# Mutating a minibinder against the KH domain of ribosomal protein uS3

The target is the KH type-2 domain of small ribosomal subunit protein uS3 from Bdellovibrio bacteriovorus.

Target sequence: LRKFLKDKLKNAGVAKIEMERAAKKIKIIISTARPGVVIGKKGSGIDALKAEVQKLTPNEVFLSIQEVR

Starting binder: NNDENRDEREKFDLTGAGTPALFLAKMKEIVAEIKASDLSFTSKRILLVLFKELLRVFSDSEEFKEFIREIEDVEKEVEIAEANN

Predicted starting complex, target first:
Amino acid sequence: LRKFLKDKLKNAGVAKIEMERAAKKIKIIISTARPGVVIGKKGSGIDALKAEVQKLTPNEVFLSIQEVR
Amino acid sequence: NNDENRDEREKFDLTGAGTPALFLAKMKEIVAEIKASDLSFTSKRILLVLFKELLRVFSDSEEFKEFIREIEDVEKEVEIAEANN
Repeated sequence: LRKFLKDKLKNAGVAKIEMERAAKKIKIIISTARPGVVIGKKGSGIDALKAEVQKLTPNEVFLSIQEVR
Repeated sequence: NNDENRDEREKFDLTGAGTPALFLAKMKEIVAEIKASDLSFTSKRILLVLFKELLRVFSDSEEFKEFIREIEDVEKEVEIAEANN
């Protein structure tokens, strides 16, 4: 029961991922039913994700989380 | 212009992947599309890193860890292809 509930909470419900690269900027939009799972505790998940992507490019990375139903 | 200055726009639909197994199957399809695409080398690397980190968020299962290693192999292939370009 506890393991099952944890597995459900780890399923972030990601519905769409969009990337646009133009004009020295990279915009990434993650559409998810469970933004808290992707954002993480105090933003730790989204900050780590942005940091890893930013290592790959001199362009400014904008990472956004969009809630969907 | 070269790989780093290209304008690119991509969208990946994961709708209907409501279980970990369905999510993993969809991610495998997406990684194969990225590998076969004509996207810039920089965009391929960005997308592969993005998806690898998302897989880490979604499950600790050995199946997900194995696929993360497959993505790492694809990352190496992209680096080699860029170096030969």

All structures and effects on binding described here are computed rather than measured.

## The edge strand and neighbouring positions

The first mutant carries S40E, in a binder loop, and is a poorer predicted binder than the start. Ser40 hydrogen-bonds to the target's Arg21, and glutamate forms a salt bridge instead. However, the binder's Glu8 loses its own salt bridge to Arg21, and Glu4 its backbone hydrogen bond, which suggests competition for one arginine. The starting sequence remains the working design, to which each mutant is compared.

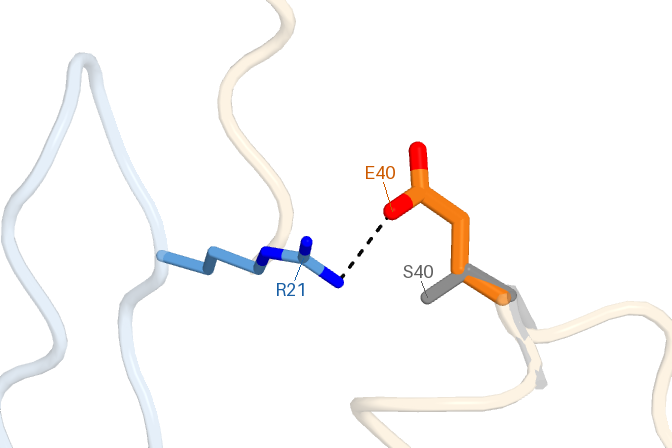
S40E beside target Arg21, with the old side chain in gray, the new one in orange and the target in blue. Each close-up shows one of several predicted models, with close polar atoms joined by dashes; the text counts only contacts that most of the models share.

With G18I in a loop and F58T in the second helix, predicted affinity falls. Gly18 grazes the target's Asn11, and Phe58 rests on its Ala12 and Val14. Neither replacement keeps a steady contact, and the binder sits differently on the target. The effects of the two mutations cannot be separated here.

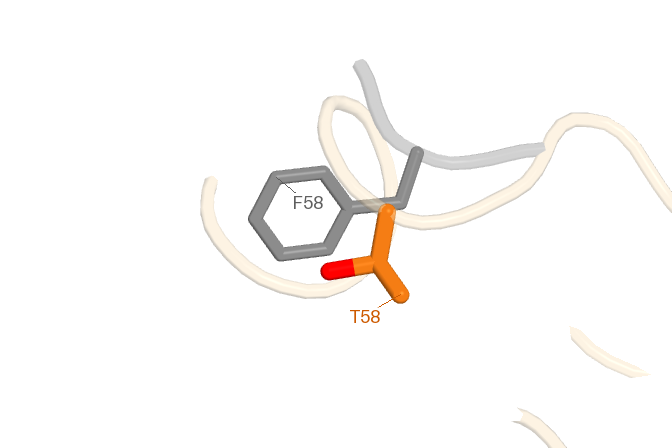
F58T, with the old binder laid onto the new pose.

The loop mutation E4D leaves predicted binding about the same. Aspartate keeps the hydrogen bond between this position and the target's Arg21. Since that bond involves the backbone, side-chain length plausibly matters little. Glu4 stays.

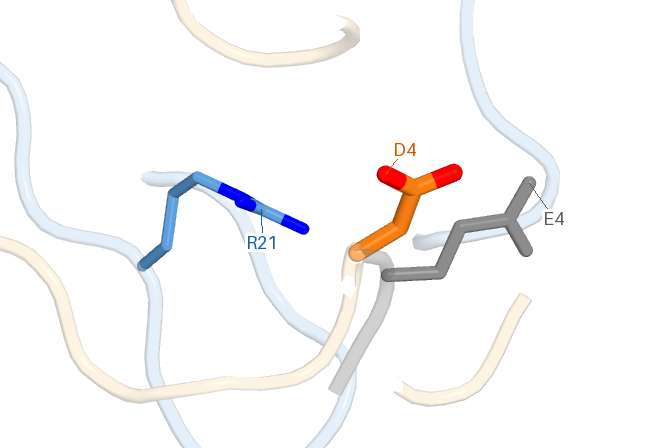
E4D next to target Arg21.

## The second helix and the strand pairing

A mutant combining L50R and L54G, both in the second helix, is predicted to bind far more weakly. In the working design, Leu50 lies against target Ile28 and Leu49, and Leu54 against target Ile17 and Ile30. The mutant cannot be placed reliably. Arginine would bring charge into a nonpolar patch, while glycine removes packing and favors helices poorly, so either could be responsible.

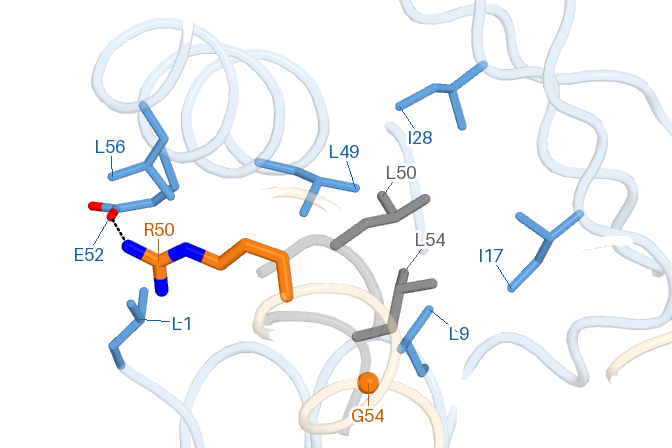
L50R and L54G among target residues including Ile17, Ile28 and Leu49.

Pairing F12D in the first strand with S43T in the second helix gives a far poorer predicted binder. Phe12 pairs its backbone with the target's Ile17, while Ser43 only brushes target Met19 and Arg21. No dependable binding mode emerges. Aspartate suits strands poorly and branched threonine may crowd its site, but neither explanation is tested separately.

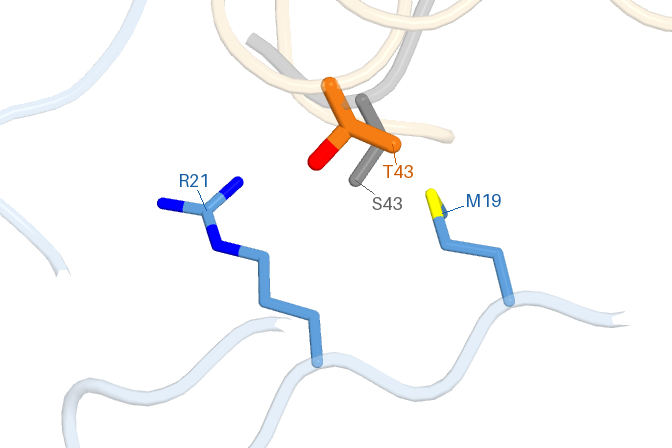
S43T near target Met19 and Arg21, with the mutant laid onto the earlier design's pose.

Shortening a helix side chain with I46V makes no appreciable difference to predicted affinity. The binder's Ile46 touches target Val53, Leu56 and Thr57. Valine keeps the first two and exchanges Thr57 for the target's Ile26, so either branched hydrophobe appears to serve. The mutation is not carried forward.

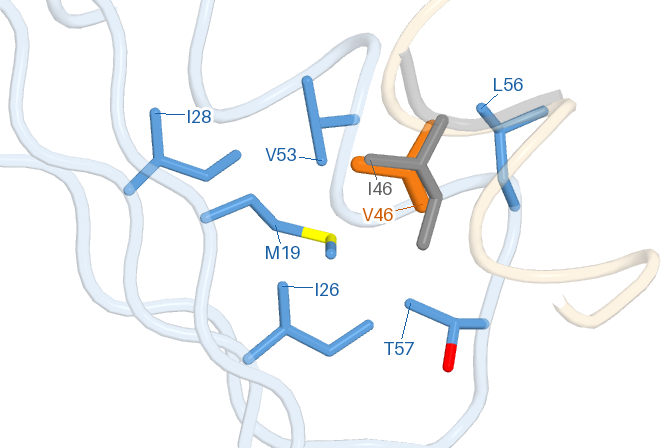
I46V with target residues including Ile26, Val53, Leu56 and Thr57.

When R9P in the strand is combined with L50P in the helix, predicted affinity falls steeply. Arg9 normally lies along the target's Glu20, and Leu50 against its Ile28 and Leu49. The mutant's placement is too uncertain to assign contacts. Proline lacks an amide hydrogen and restricts the backbone, so it could distort either element.

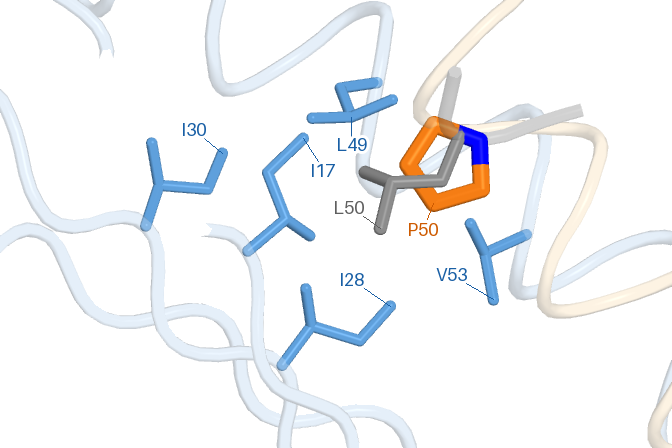
L50P facing target residues including Ile28, Ile30 and Leu49.

The single helix mutation S43D is far inferior by the score. Although Ser43 makes only glancing contact with target Met19 and Arg21, its replacement leaves no trustworthy model of the complex. A larger, charged group may be hard to accommodate beside methionine, even with an arginine nearby. A light contact need not mean a tolerant position.

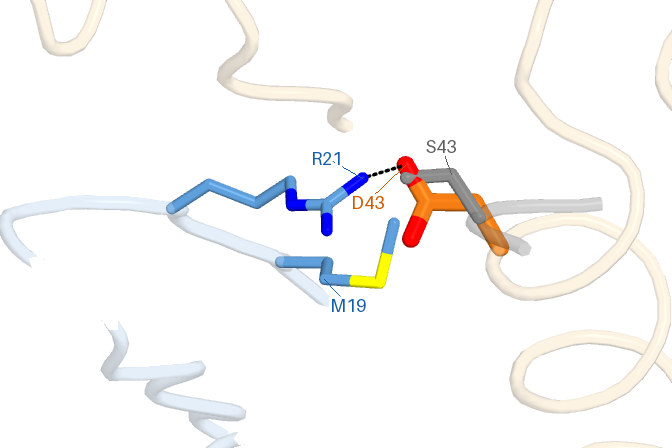
S43D beside target Met19 and Arg21.

E8Q, in the strand, yields a poorer predicted binder. Glu8 holds the target's Arg21 through both backbone pairing and a salt bridge. Glutamine is similar in size but neutral, so loss of the charge pair is a likely cause, although the mutant's position is too uncertain to confirm it.

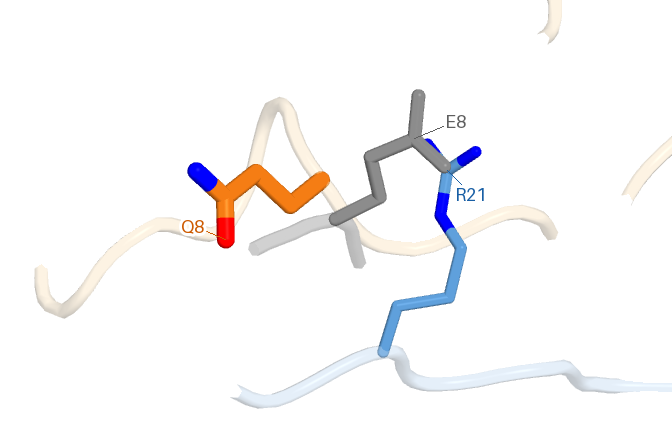
E8Q alongside target Arg21.

## The helix face and its flanks

E53Y, in the second helix, is predicted to bind far more tightly. Glu53 lies against target Leu49 and Glu52, placing like charges close together. Tyrosine removes that pairing, packs against target Val38, Gly45 and Leu49, and hydrogen-bonds to the backbone of target Val38 and Ile46. Relief of repulsion and the fit of the ring probably both contribute.

Elsewhere, the binder's Phe12 gains packing against target Ile17, and its Leu50 shifts from target Ile28 and Leu49 to Ile30. This mutant becomes the working design.

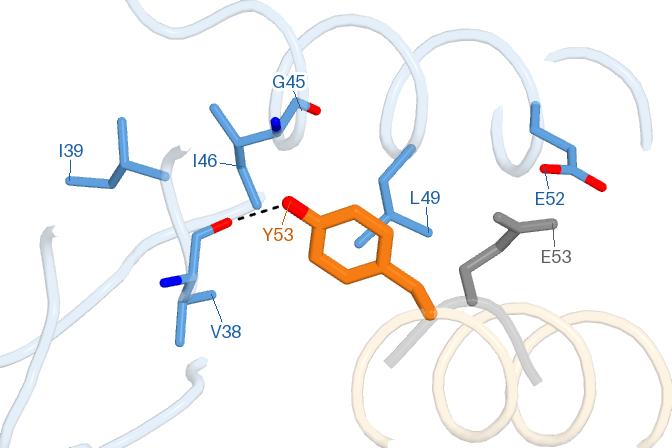
E53Y among target residues including Val38, Gly45, Ile46, Leu49 and Glu52.

Adding the helix mutations L47K and F58Q makes predicted affinity fall. Lys47 retains leucine's contact with target Met19 but brings positive charge near target Arg21. Gln58 meets the target's Asn11, where phenylalanine met Ala12. Among other shifts, binder Ser43 replaces Ser40 in bonding to Arg21, and Leu50 leaves target Ile30. Repulsion may contribute, but neither mutation is isolated.

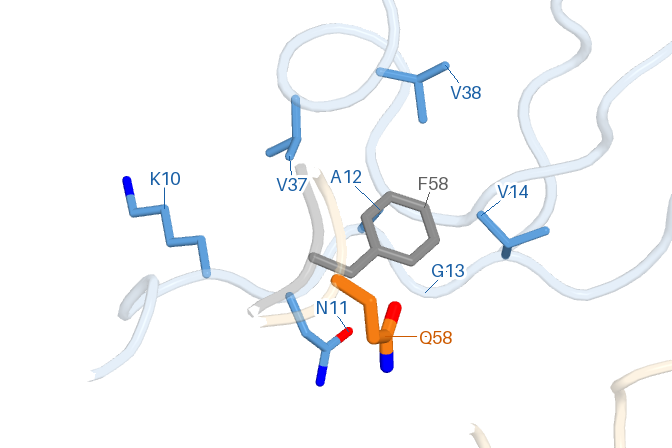
F58Q near target residues including Asn11, Ala12 and Val14.

The mutant with K11R in the strand and V49P in the helix is inferior by the score. Arg11 rests on target Lys16 and Glu18 as lysine does, without the close approach of like charges. Pro49 only skims target Glu52 and Leu56, against which Val49 packs, and binder Ile46 also loses Leu56. A proline-induced disturbance of the helix is plausible but unproven.

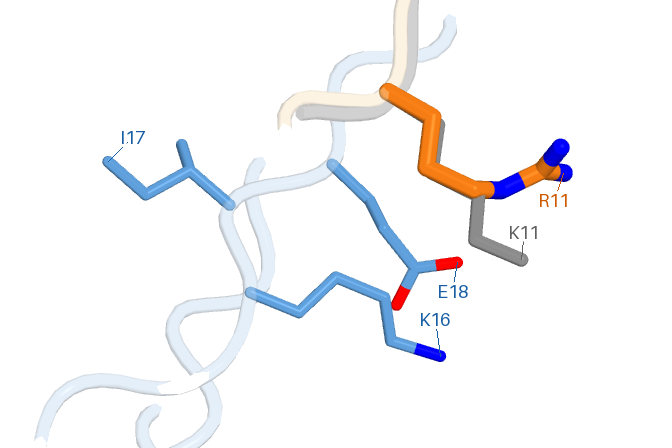
K11R opposite target Lys16, Ile17 and Glu18.

On its own, K11V scores about level with the working design. Valine preserves the packing against target Lys16 and Glu18 and removes the positive charge near Lys16. That repulsion apparently costs little, perhaps because flexible lysines can spread their charges into solvent. Lys11 is retained.

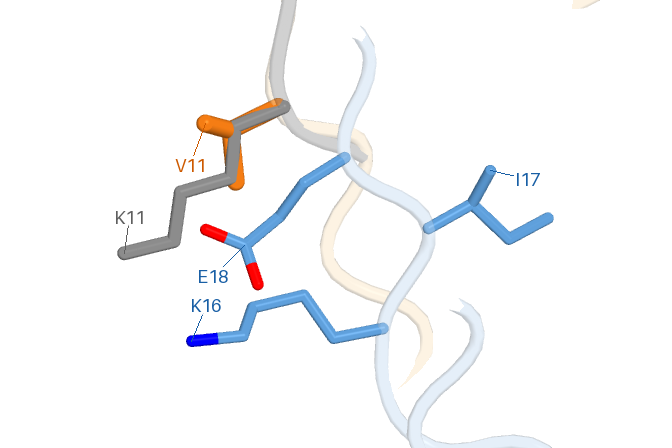
K11V across from target Lys16, Ile17 and Glu18.

## The loop and the far end of the helix

Predicted affinity is essentially unchanged by the loop mutation G18D. In the working design, Gly18 has a backbone hydrogen bond with target Asn11, and aspartate keeps it. The binder's Glu4 gains a salt bridge to target Arg21 without evident benefit, and glycine stays.

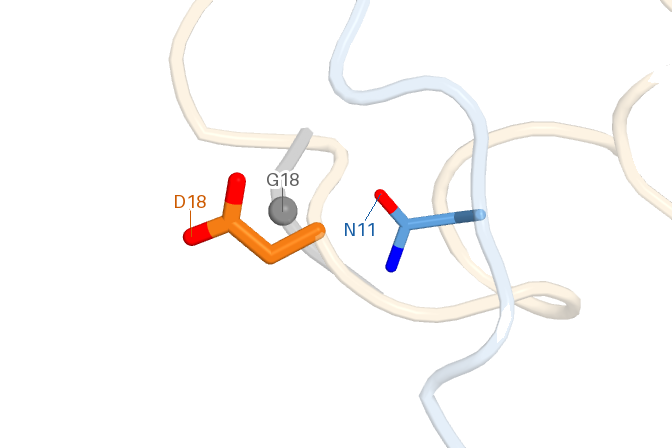
G18D beside target Asn11.

L54Q, in the helix, makes a far poorer predicted binder. Glutamine still reaches leucine's partners, target Ile17 and Ile30, but presumably pays for burying a polar amide between them. Nearby packing also rearranges: binder Phe12 and Leu14 no longer pack against Ile17, and Leu50 moves from target Ile30 to Ile28. Keeping the same neighbours does not guarantee suitable chemistry.

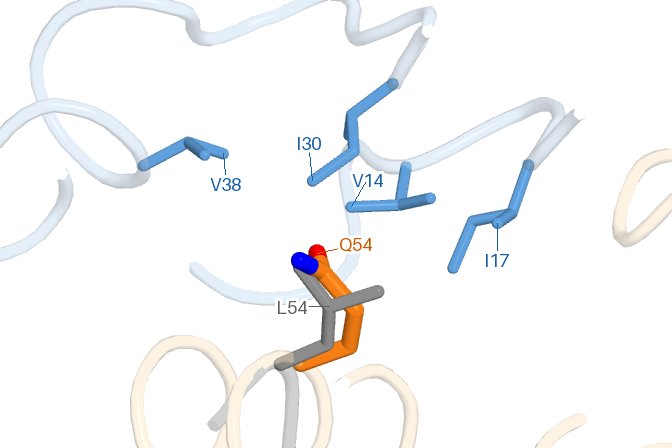
L54Q among target Val14, Ile17, Ile30 and Val38.

Further along the helix, F58S has little effect on predicted binding. Phe58 rests on target Ala12, whereas serine barely reaches the target's Lys10, Asn11 and Ala12. Meanwhile, binder Glu4 gains a salt bridge and Ser43 a hydrogen bond to target Arg21. The ring appears dispensable, though this mutant does not replace the working design.

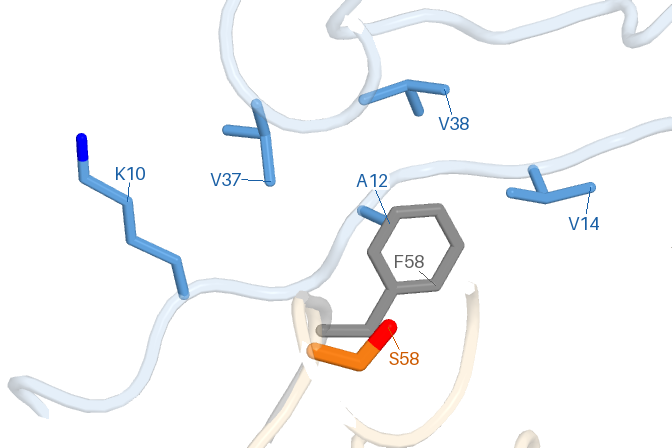
F58S with target Lys10, Ala12, Val14, Val37 and Val38.

With L50V and F58S together in the helix, predicted affinity rises. Val50 gives up leucine's packing against target Ile30 and only lightly touches that patch, while Ser58 loosens the contact with target Ala12. The binder's Leu54, however, gains target Val14 and Val38, and Glu4 forms a salt bridge with target Arg21.

Because F58S alone changes little, the gain points to L50V, at least in the presence of Ser58. The smaller side chain may let Leu54 settle more fully onto the target. Both mutations enter the working design.

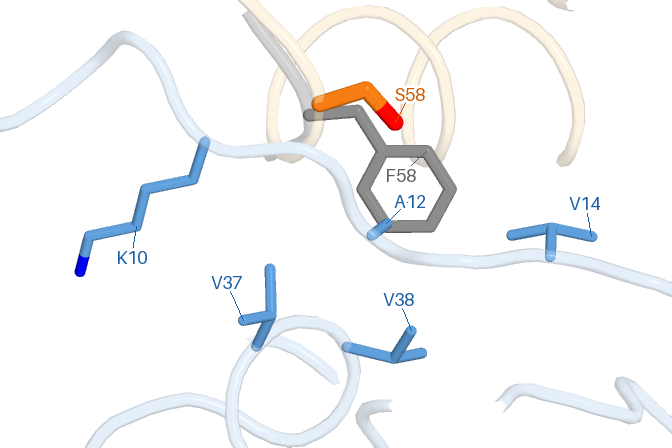
F58S in the double mutant, near target residues including Ala12, Val14 and Val38.

In this background, the loop mutation E4D scores about the same as the working design. Aspartate preserves both the backbone hydrogen bond and the salt bridge with target Arg21, so either acid seems adequate. Glu4 is kept.

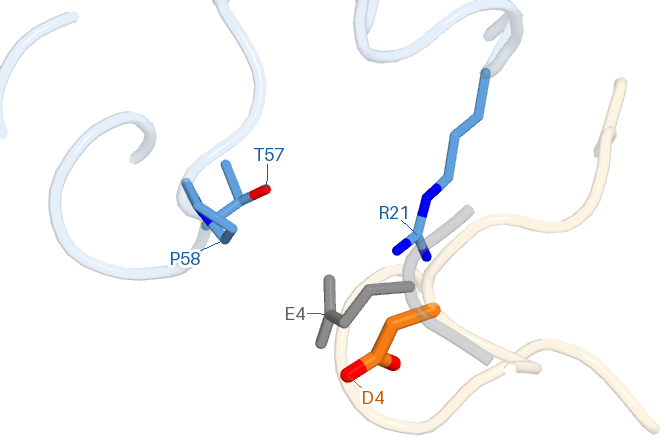
E4D with target Arg21, Thr57 and Pro58.

## The whole interface

The best design of the series carries L50V, E53Y and F58S. It is predicted to bind far more tightly than the start, and its interface is modelled with confidence.

Final binder: NNDENRDEREKFDLTGAGTPALFLAKMKEIVAEIKASDLSFTSKRILLVVFKYLLRVSSDSEEFKEFIREIEDVEKEVEIAEANN

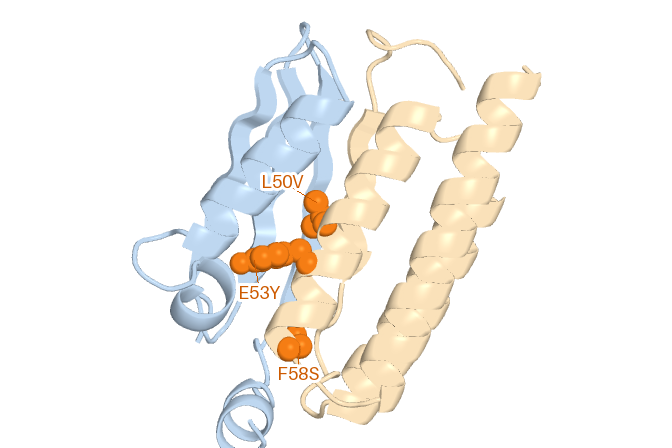
The final complex, with the target in pale blue, the binder in pale orange and side chains that differ from the start as orange spheres.

The predictions favor a binder that pairs with the target's strand, using the backbones of Glu8, Glu10, Phe12, Leu14 and Thr15 to follow it from Arg21 to Ala15. Around target Arg21, they favor glutamate at binder position 8, either acid at 4, and small, neutral serines at 40 and 43. An extra acid at either serine position lowers predicted affinity.

On the binder's helix, the preferred face is largely nonpolar. Tyr53 offers a ring for packing and a hydroxyl for hydrogen bonding, while Leu54 covers target Val14, Ile17, Ile30 and Val38. Binder position 46 accepts isoleucine or valine, and a compact valine is favored at 50 alongside Ser58. Positions 11, 18 and 58 each tolerate some change.

The clearest things to avoid are polar glutamine at binder position 54, aspartate at 43, and an acid at 53 beside target Glu52. The double mutants also suggest, less directly, keeping proline out of the contacting strand and helix, and keeping charge away from binder positions 12, 47 and 50.